Q: The target is an SDR family NAD(P)-dependent oxidoreductase from Actinomycetota.

Target sequence: MRLTGAVVLVTGASSGIGAAVVRRLALAGSQVVAAGRDTNRLARLAAETGATTLPADLSRPNAGRELAEQALARYTRVDVLVNNAGVGWAGPFAGMADSLADELLAVNLRAPIELTRALLPGMCHRGGHLVFVGSIAGRLGVGGEAVYAASKAGLDAFAQSLRLELTSRRVAVSTVVPGVVDTPFFARRGQPYRRRRPRPLPPDRVADAIADAIVRDRAEVYVPRWLRVPVAVRGLLPAVYRRLASRFG

Starting binder: MSLFDLFKSLFFDPDDDGSAFEDIAVFFELLANPEEYQEYKYHRQYGDDSIVREDGSYYARNY

Modelled complex:
Amino acid sequence: MRLTGAVVLVTGASSGIGAAVVRRLALAGSQVVAAGRDTNRLARLAAETGATTLPADLSRPNAGRELAEQALARYTRVDVLVNNAGVGWAGPFAGMADSLADELLAVNLRAPIELTRALLPGMCHRGGHLVFVGSIAGRLGVGGEAVYAASKAGLDAFAQSLRLELTSRRVAVSTVVPGVVDTPFFARRGQPYRRRRPRPLPPDRVADAIADAIVRDRAEVYVPRWLRVPVAVRGLLPAVYRRLASRFG
Amino acid sequence: MSLFDLFKSLFFDPDDDGSAFEDIAVFFELLANPEEYQEYKYHRQYGDDSIVREDGSYYARNY
Repeated sequence: MRLTGAVVLVTGASSGIGAAVVRRLALAGSQVVAAGRDTNRLARLAAETGATTLPADLSRPNAGRELAEQALARYTRVDVLVNNAGVGWAGPFAGMADSLADELLAVNLRAPIELTRALLPGMCHRGGHLVFVGSIAGRLGVGGEAVYAASKAGLDAFAQSLRLELTSRRVAVSTVVPGVVDTPFFARRGQPYRRRRPRPLPPDRVADAIADAIVRDRAEVYVPRWLRVPVAVRGLLPAVYRRLASRFG
Repeated sequence: MSLFDLFKSLFFDPDDDGSAFEDIAVFFELLANPEEYQEYKYHRQYGDDSIVREDGSYYARNY
């Protein structure tokens, strides 16, 4: 798909990967709708990029449908949906509050499904592109992230099923699996984080991969590519993977 | 083209200086030590958007 003139809805747009995507696509001539909760950060991003802002709390029931309706009211169409909004939680599962589990599932899985359901009919008529920002946790399972991993694995399954269904419908589906992304605000305490590896990614590198996936119709993108190695080991040699990953086992 | 060159093209970025092997090795080490992985991820990726809760769990949101 051409980025120039495309109407793009980006969720979780106020910081990190989402903000980098808004900047990258606006620079390419897209009409970007930046959605999120932090209206001050969105306003600053809009001043920089010319993006339209839509405040949204994707943890609420029906928030995905309502956001889609607002985007359609502004532009009549949405050509690209970038599902980037997310919630992370890590710790022992036995101590996880039900409300946090509900929030993770609502934001990471339900909201992308609601948005897709609302936007897909228009995309099937005009052409479109669905982008899902996944996680390595959804492909591998990571200790301490049981609900997060479940939400991202569910999102991946949803994306893979849609890609098969939409092959004949002029709608492309991309999954982008980033490694740990380095944010510009880690230096607040003046204390360097000890572990330098794996090398964290600048958000712009993930944004470039998302833009390339839209232009070139890429089904699946790992950023960096070496993330394919642990995924391949998990898939082909699960017993070996379990030994390598289970020092606490 | 060698089988190793095909492998490199599938699993390594074109601009990789060979240090991705060390990243892979450390990544598996982190998977075996989930508390170190959680600390690395939440300090690097979420920064000020992350909270260490009273029970030592990590929480972060971007929506």

A: Every structure and binding effect here is a computed estimate, not a measurement.

Q: Would a mutant with phenylalanine in place of the binder's Asp13 and isoleucine in place of Ala32 improve on the start?

A: No, it is a predicted setback. Asp13, in a loop, forms salt bridges with target Arg205 and Arg225, which phenylalanine cannot do; Ala32 only grazes the target. Losing that charge may matter, but the mutant cannot be placed reliably, so the cause is uncertain.

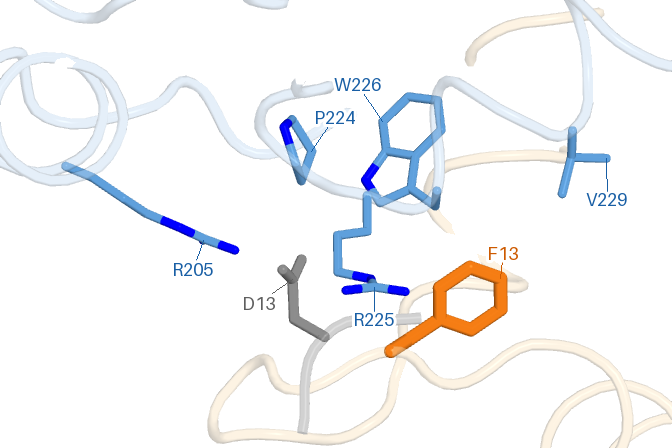
Phenylalanine in place of Asp13 near target Arg205 and Arg225, with the old side chain gray, the new one orange and target residues blue. Each close-up shows one of several predicted models, with close polar atoms joined by dashes; some don't hold up in repeat predictions, and the text doesn't count them.

Q: With methionine in place of Phe12, alanine in place of Glu29 and proline in place of Ser57, does the binder become less sticky?

A: No, it is predicted to be about equally sticky. Position 12 still skims target Arg225, and proline rests against target Trp89 as serine does. Glu29's salt bridge from helix 2 to target Arg195 disappears, so it seems dispensable.

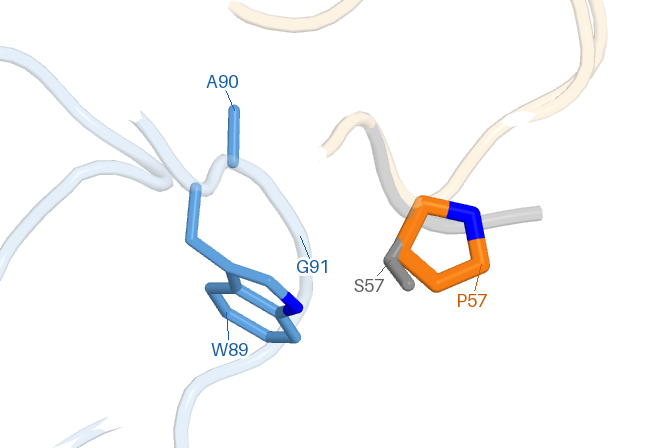
Proline in place of Ser57, beside target Trp89.

Q: What is your estimate for glutamate in place of Asp23 and aspartate in place of Glu29?

A: Binding is preserved, by this estimate. Both helix 2 positions stay acidic. The longer Glu23 keeps the salt bridge to target Arg197 while losing the one to Arg199, and Asp29 still pairs with target Arg195.

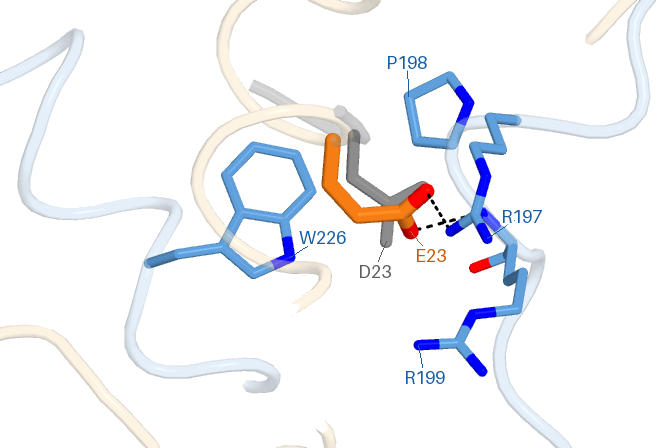
Glutamate in place of Asp23, with target Arg197, Arg199 and Trp226.

Q: Could lysine in place of Leu10 and tryptophan in place of Phe12 cost the binder some grip?

A: No, the modelled grip stays as before. Position 10, in helix 1, hydrogen-bonds to target Arg228 through its backbone, which lysine can do too. Tryptophan reaches target Val229 without evident benefit.

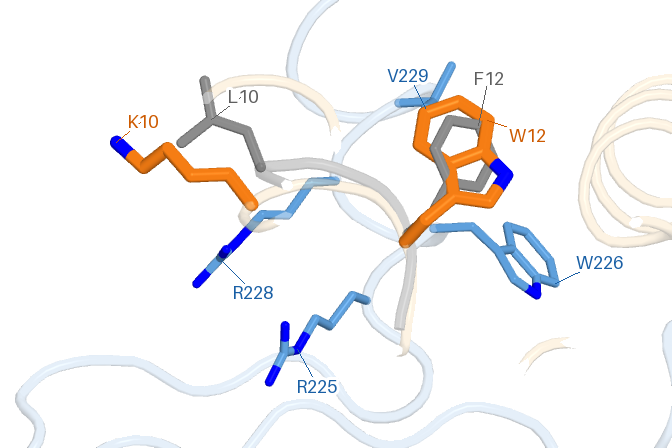
Lysine in place of Leu10 and tryptophan in place of Phe12, near target Arg228 and Val229.

Q: Would glutamine in place of Ser9, glutamate in place of Ser19, serine in place of Asn62 and tryptophan in place of Tyr63 improve the binder?

A: No, the predicted change is lateral. Gln9 keeps the backbone bond to target Arg225, and Glu19 adds salt bridges to target Arg197 and Arg199. At the binder's tail, Ser62 loses hydrogen bonds to target Gly12 and Ser15, and Trp63 loses those to target Arg37 and Glu103 while staying against Val87 and Val107. Gains and losses may cancel.

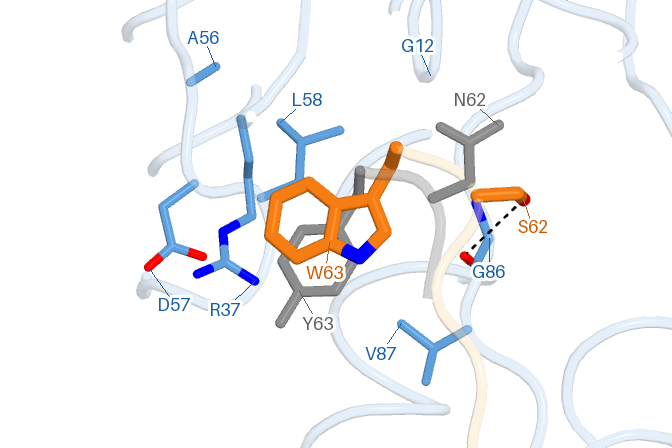
Tryptophan in place of Tyr63 and serine in place of Asn62, near target Gly12, Arg37 and Val87.

Q: Is it less sticky with histidine in place of Gln38, asparagine in place of Ser57 and arginine in place of Tyr59?

A: No, predicted stickiness is about the same. His38, in helix 3, keeps the hydrogen bond to target Gly143 and extends to Gly144 and Glu145. In strand 2, Asn57 adds contact with target Gly91, while Arg59 gives up tyrosine's contacts with target Val87 and Glu103. The start remains the running best.

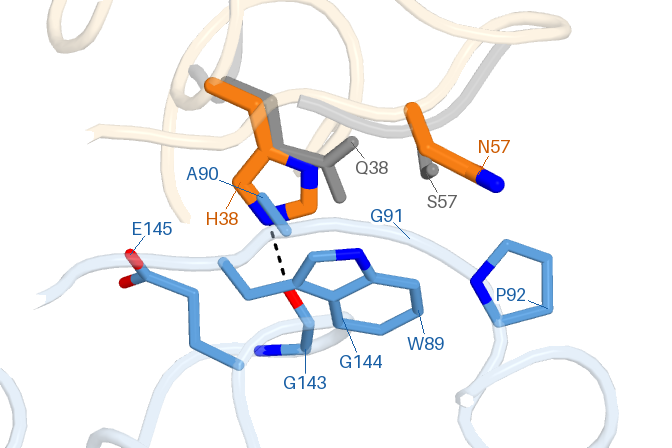
Histidine in place of Gln38 and asparagine in place of Ser57, with target Trp89, Gly91 and Gly143.

Q: Does tyrosine in place of Leu10, with glutamine in place of Arg61, strengthen, weaken or preserve binding?

A: It strengthens binding, by this estimate, and becomes the running best. Arg61, in strand 2, puts a positive charge near target Arg37; neutral glutamine hydrogen-bonds to that arginine and still touches target Val87. Tyr10 lies against target Arg228. Relieving repulsion is a plausible cause, though either edit could contribute.

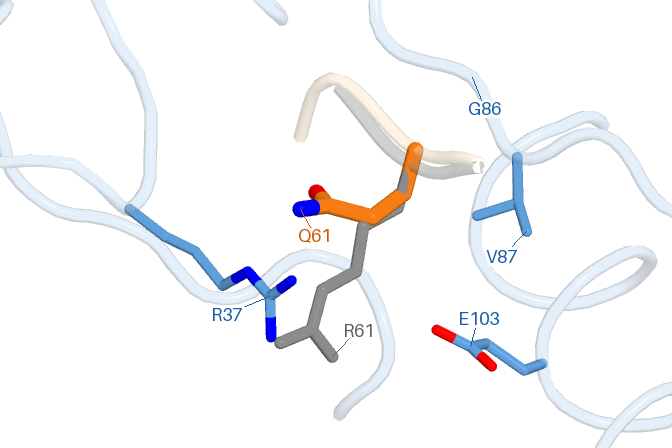
Glutamine in place of Arg61, with target Arg37 and Val87.

Q: Could serine in place of Glu22, phenylalanine in place of Tyr46 and methionine in place of Ala60 loosen the grip?

A: No, the predicted grip holds steady. Ser22 loses a salt bridge to target Arg197, and position 46 hardly meets the target with either ring. Met60 keeps the backbone pairing with target Gly88 and adds side-chain contact there, for no net gain.

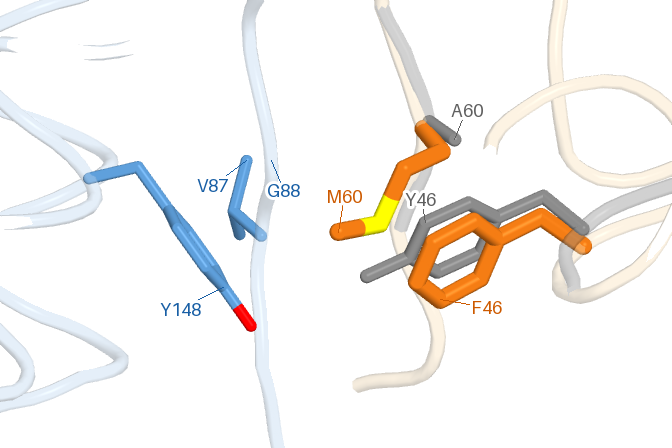
Methionine in place of Ala60 and phenylalanine in place of Tyr46, with target Gly88 and Tyr148.

Q: Would swapping the running best for a mutant with glutamine in place of Asp23 and leucine in place of Asn33 help?

A: No, a large setback is predicted. Asp23 bridges target Arg197 and Arg199, whereas Gln23 touches only target Trp226, and the binder's Ser19 and Glu22 also let go of Arg197. Leu33, in a loop, only brushes target Phe248. Disruption around the arginines is the likelier cause, though not an isolated one.

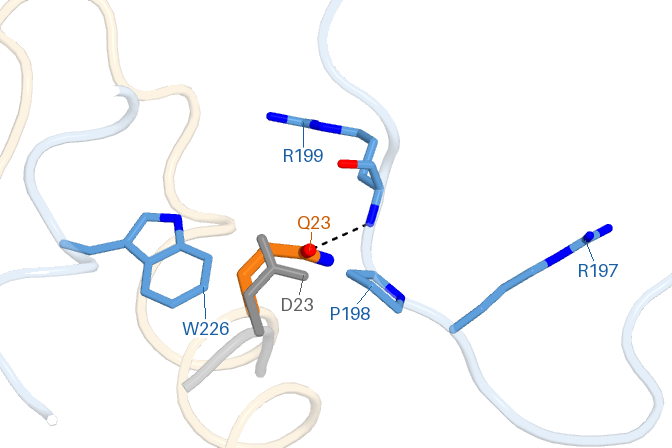
Glutamine in place of Asp23, with target Arg197, Arg199 and Trp226.

Q: Does stickiness drop with glutamine in place of Asp17, asparagine in place of Asp23 and glycine in place of Arg44?

A: No, it is modelled as roughly equal. Position 17 has little contact to lose here. Gly44, in helix 3, forfeits the salt bridge to target Asp182 but keeps the backbone bond to Thr183. Asn23 loses its salt bridges yet stays against target Pro198 and Trp226. Charge at 23 therefore seems not to be essential; asparagine may compensate by keeping aspartate's shape.

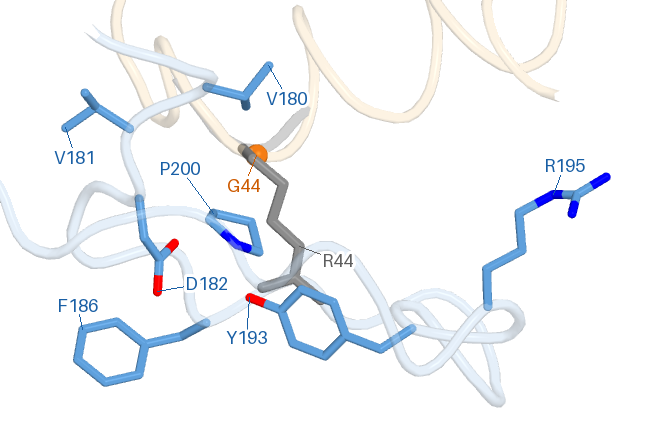
Glycine in place of Arg44, near target Asp182 and Pro200.

Q: How do you estimate arginine in place of Tyr10, leucine in place of His43 and arginine in place of Tyr59?

A: Together they weaken predicted binding. Arg10 sets a positive charge beside target Arg228, while Leu43 settles against target Phe186. Arg59 forms a salt bridge with target Glu103 but leaves Val87. Since Arg59 was tolerated earlier, losing Tyr10 is suspect, though repulsion may not be the whole story: lysine was tolerated in place of Leu10.

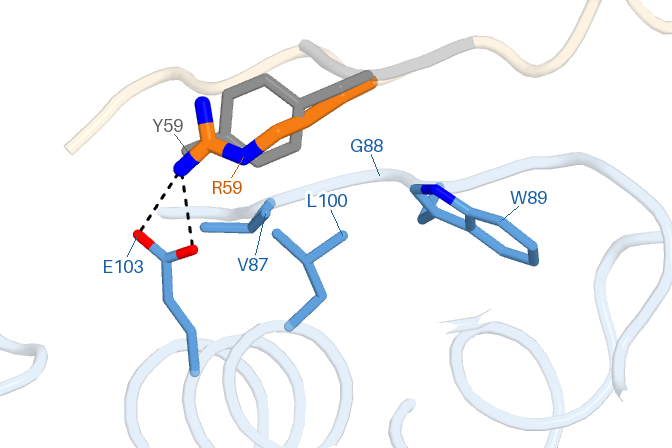
Arginine in place of Tyr59, with target Val87, Leu100 and Glu103.

Q: Could leucine in place of Asp23 and glutamate in place of Gln38 cost some grip?

A: Yes, the predicted grip loosens greatly, and no dependable bound arrangement emerges. Leucine offers neither charge nor side-chain hydrogen bonds to target Arg197 and Arg199. Glu38 adds an acid where glutamine meets target Ala90 and Gly143, not far from Glu145. Either edit could be responsible.

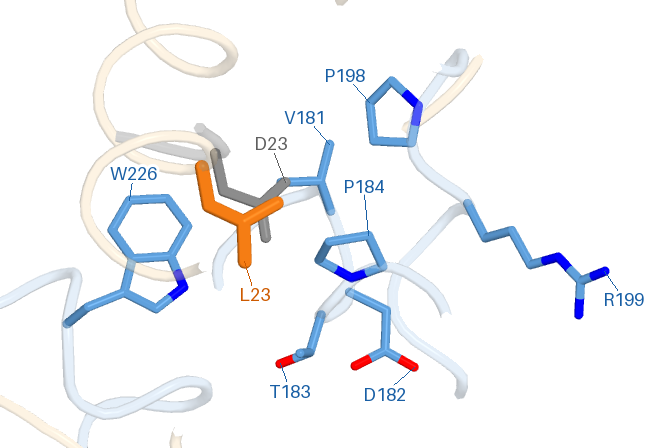
Leucine in place of Asp23, near target Pro198, Arg199 and Trp226.

Q: Would aspartate in place of Glu36, alanine in place of Glu39 and valine in place of Ser50 beat the running best?

A: Yes, this is a predicted improvement, and all three carry forward. In helix 3, position 36 loses its salt bridge to target Arg195, and position 39 most of its contact with target Tyr193. Val50, in a loop, just grazes target Arg189. The binder's His43, Gln45 and Tyr58 gain contacts, but the edited residues' own contacts do not explain the result.

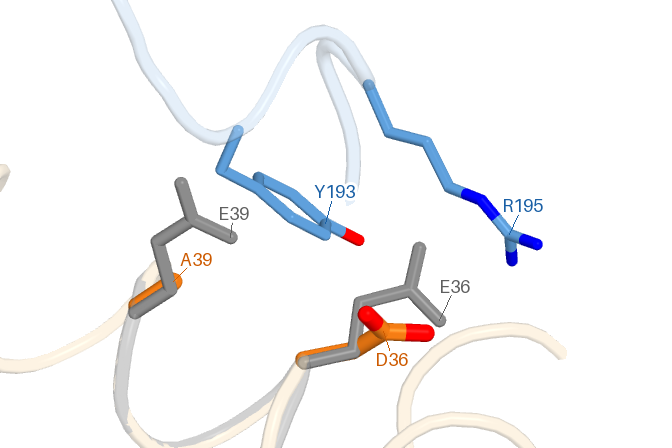
Aspartate in place of Glu36 and alanine in place of Glu39, near target Tyr193 and Arg195.

Q: Is the binder less sticky with histidine in place of Tyr59 and methionine in place of Ala60?

A: Yes, it is predicted to be less sticky. His59 keeps the hydrogen bond to target Glu103, but the smaller ring leaves target Val87, which Met60 now touches. Met60 was tolerated before, so histidine, or the pair together, may fit this strand less well.

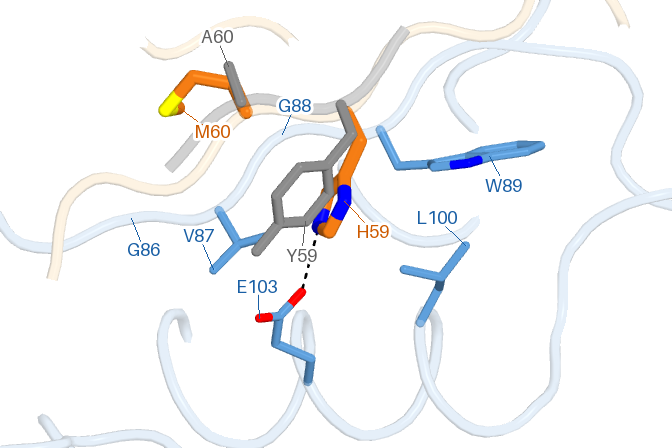
Histidine in place of Tyr59 and methionine in place of Ala60, with target Val87, Gly88 and Glu103.

Q: What is your estimate for histidine in place of Gln38, tyrosine in place of His43, glycine in place of Arg53 and threonine in place of Ser57?

A: Binding strengthens, by this estimate, making this the running best. Tyr43, in helix 3, spans target Phe186, Pro192 and now Gln191, and His38 adds target Gly144. Gly53 sheds only glancing contacts from strand 1, and Thr57 stays against target Trp89. Broader ring contact may help, but no edit is isolated, and His38 also appeared in a neutral mutant.

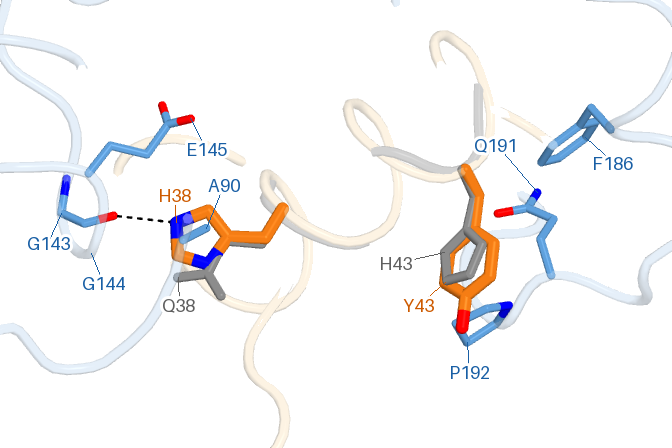
Histidine in place of Gln38 and tyrosine in place of His43, with target Gly144, Phe186, Gln191 and Pro192.

Q: Could glutamate in place of Ala32 and glutamine in place of Arg44 loosen the grip?

A: No, the computed grip is about unchanged. Glu32, ending helix 2, trades contacts with target Ala245 and Ser246 for one with Arg247. Gln44 turns the salt bridge to target Asp182 into a hydrogen bond and keeps the backbone bond to Thr183, again suggesting this charge is optional.

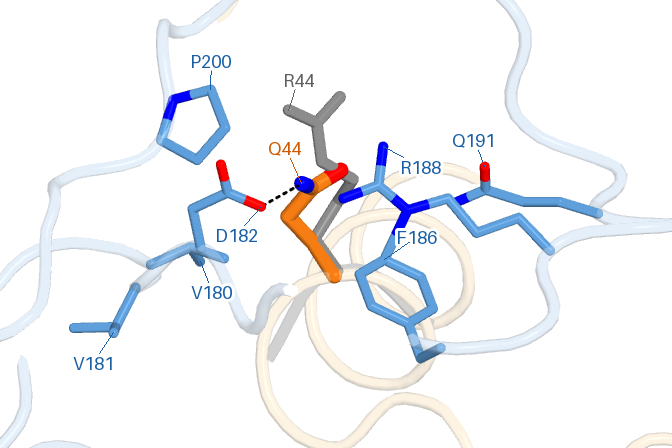
Glutamine in place of Arg44, with target Val180, Asp182 and Pro200.

Q: Would leucine in place of Phe12, proline in place of Asp17, phenylalanine in place of Tyr46 and lysine in place of Tyr63 be an improvement?

A: No, the prediction is a setback. Leu12 gains a backbone bond to target Arg225, and Phe46 changes little. Pro17 loses the salt bridge to target Arg199 that Asp17 makes in the running best. Lys63 abandons tyrosine's niche among target Leu58, Val87, Glu103 and Val107. Since tryptophan was tolerated there, losing the ring is a plausible cause, as is the change at 17.

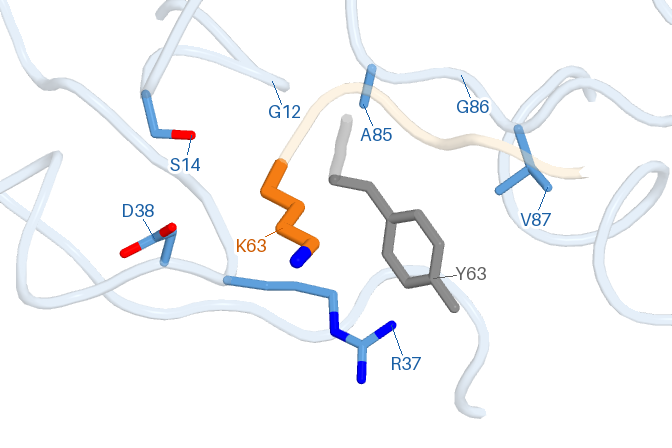
Lysine in place of Tyr63, near target Arg37, Asp38 and Val87.

Q: Which design comes out best overall?

A: The one carrying Tyr10, Asp36, His38, Ala39, Tyr43, Val50, Gly53, Thr57 and Gln61. It is predicted to bind far better than the start, with a confidently modelled interface.

Final binder: MSLFDLFKSYFFDPDDDGSAFEDIAVFFELLANPEDYHAYKYYRQYGDDVIVGEDGTYYAQNY

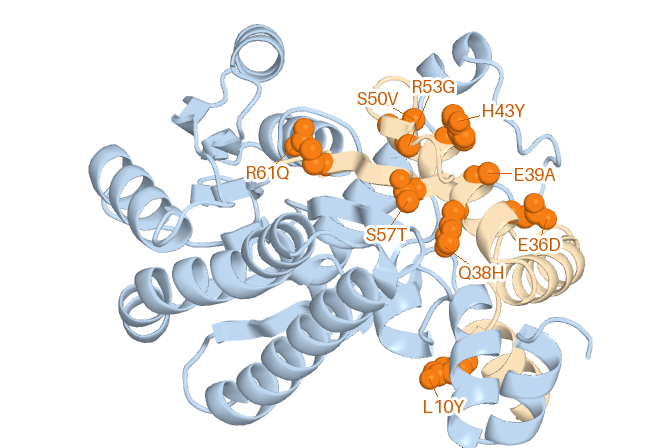
The whole final complex, target pale blue and binder pale orange, with side chains that differ from the start as orange spheres.

Q: What does this target want from a binder?

A: The predictions favor acids facing its arginines: binder Asp13 at target Arg205 and Arg225, and Asp23 at target Arg197 and Arg199. Position 23 tolerates glutamate or asparagine, while mutants carrying glutamine or leucine there fare far worse.

Binder Phe11, Ile24, Phe27, Phe28 and Leu31 cover a hydrophobic surface including target Trp226, Val229, Pro230 and Tyr241, although no edit tests them. Strand 2 pairs through its backbone with target Gly86, Gly88 and Ala90.

The favored design has rings at binder positions 10, 38, 43, 59 and 63, and neutral glutamine at 61 beside target Arg37. The binder's salt bridges from 22, 29, 36 and 44 appear expendable. With the caution that these edits all come in combinations, the predictions argue against arginine at 10 or 61, hydrophobic residues at 13 or 23, histidine at 59 and lysine at 63.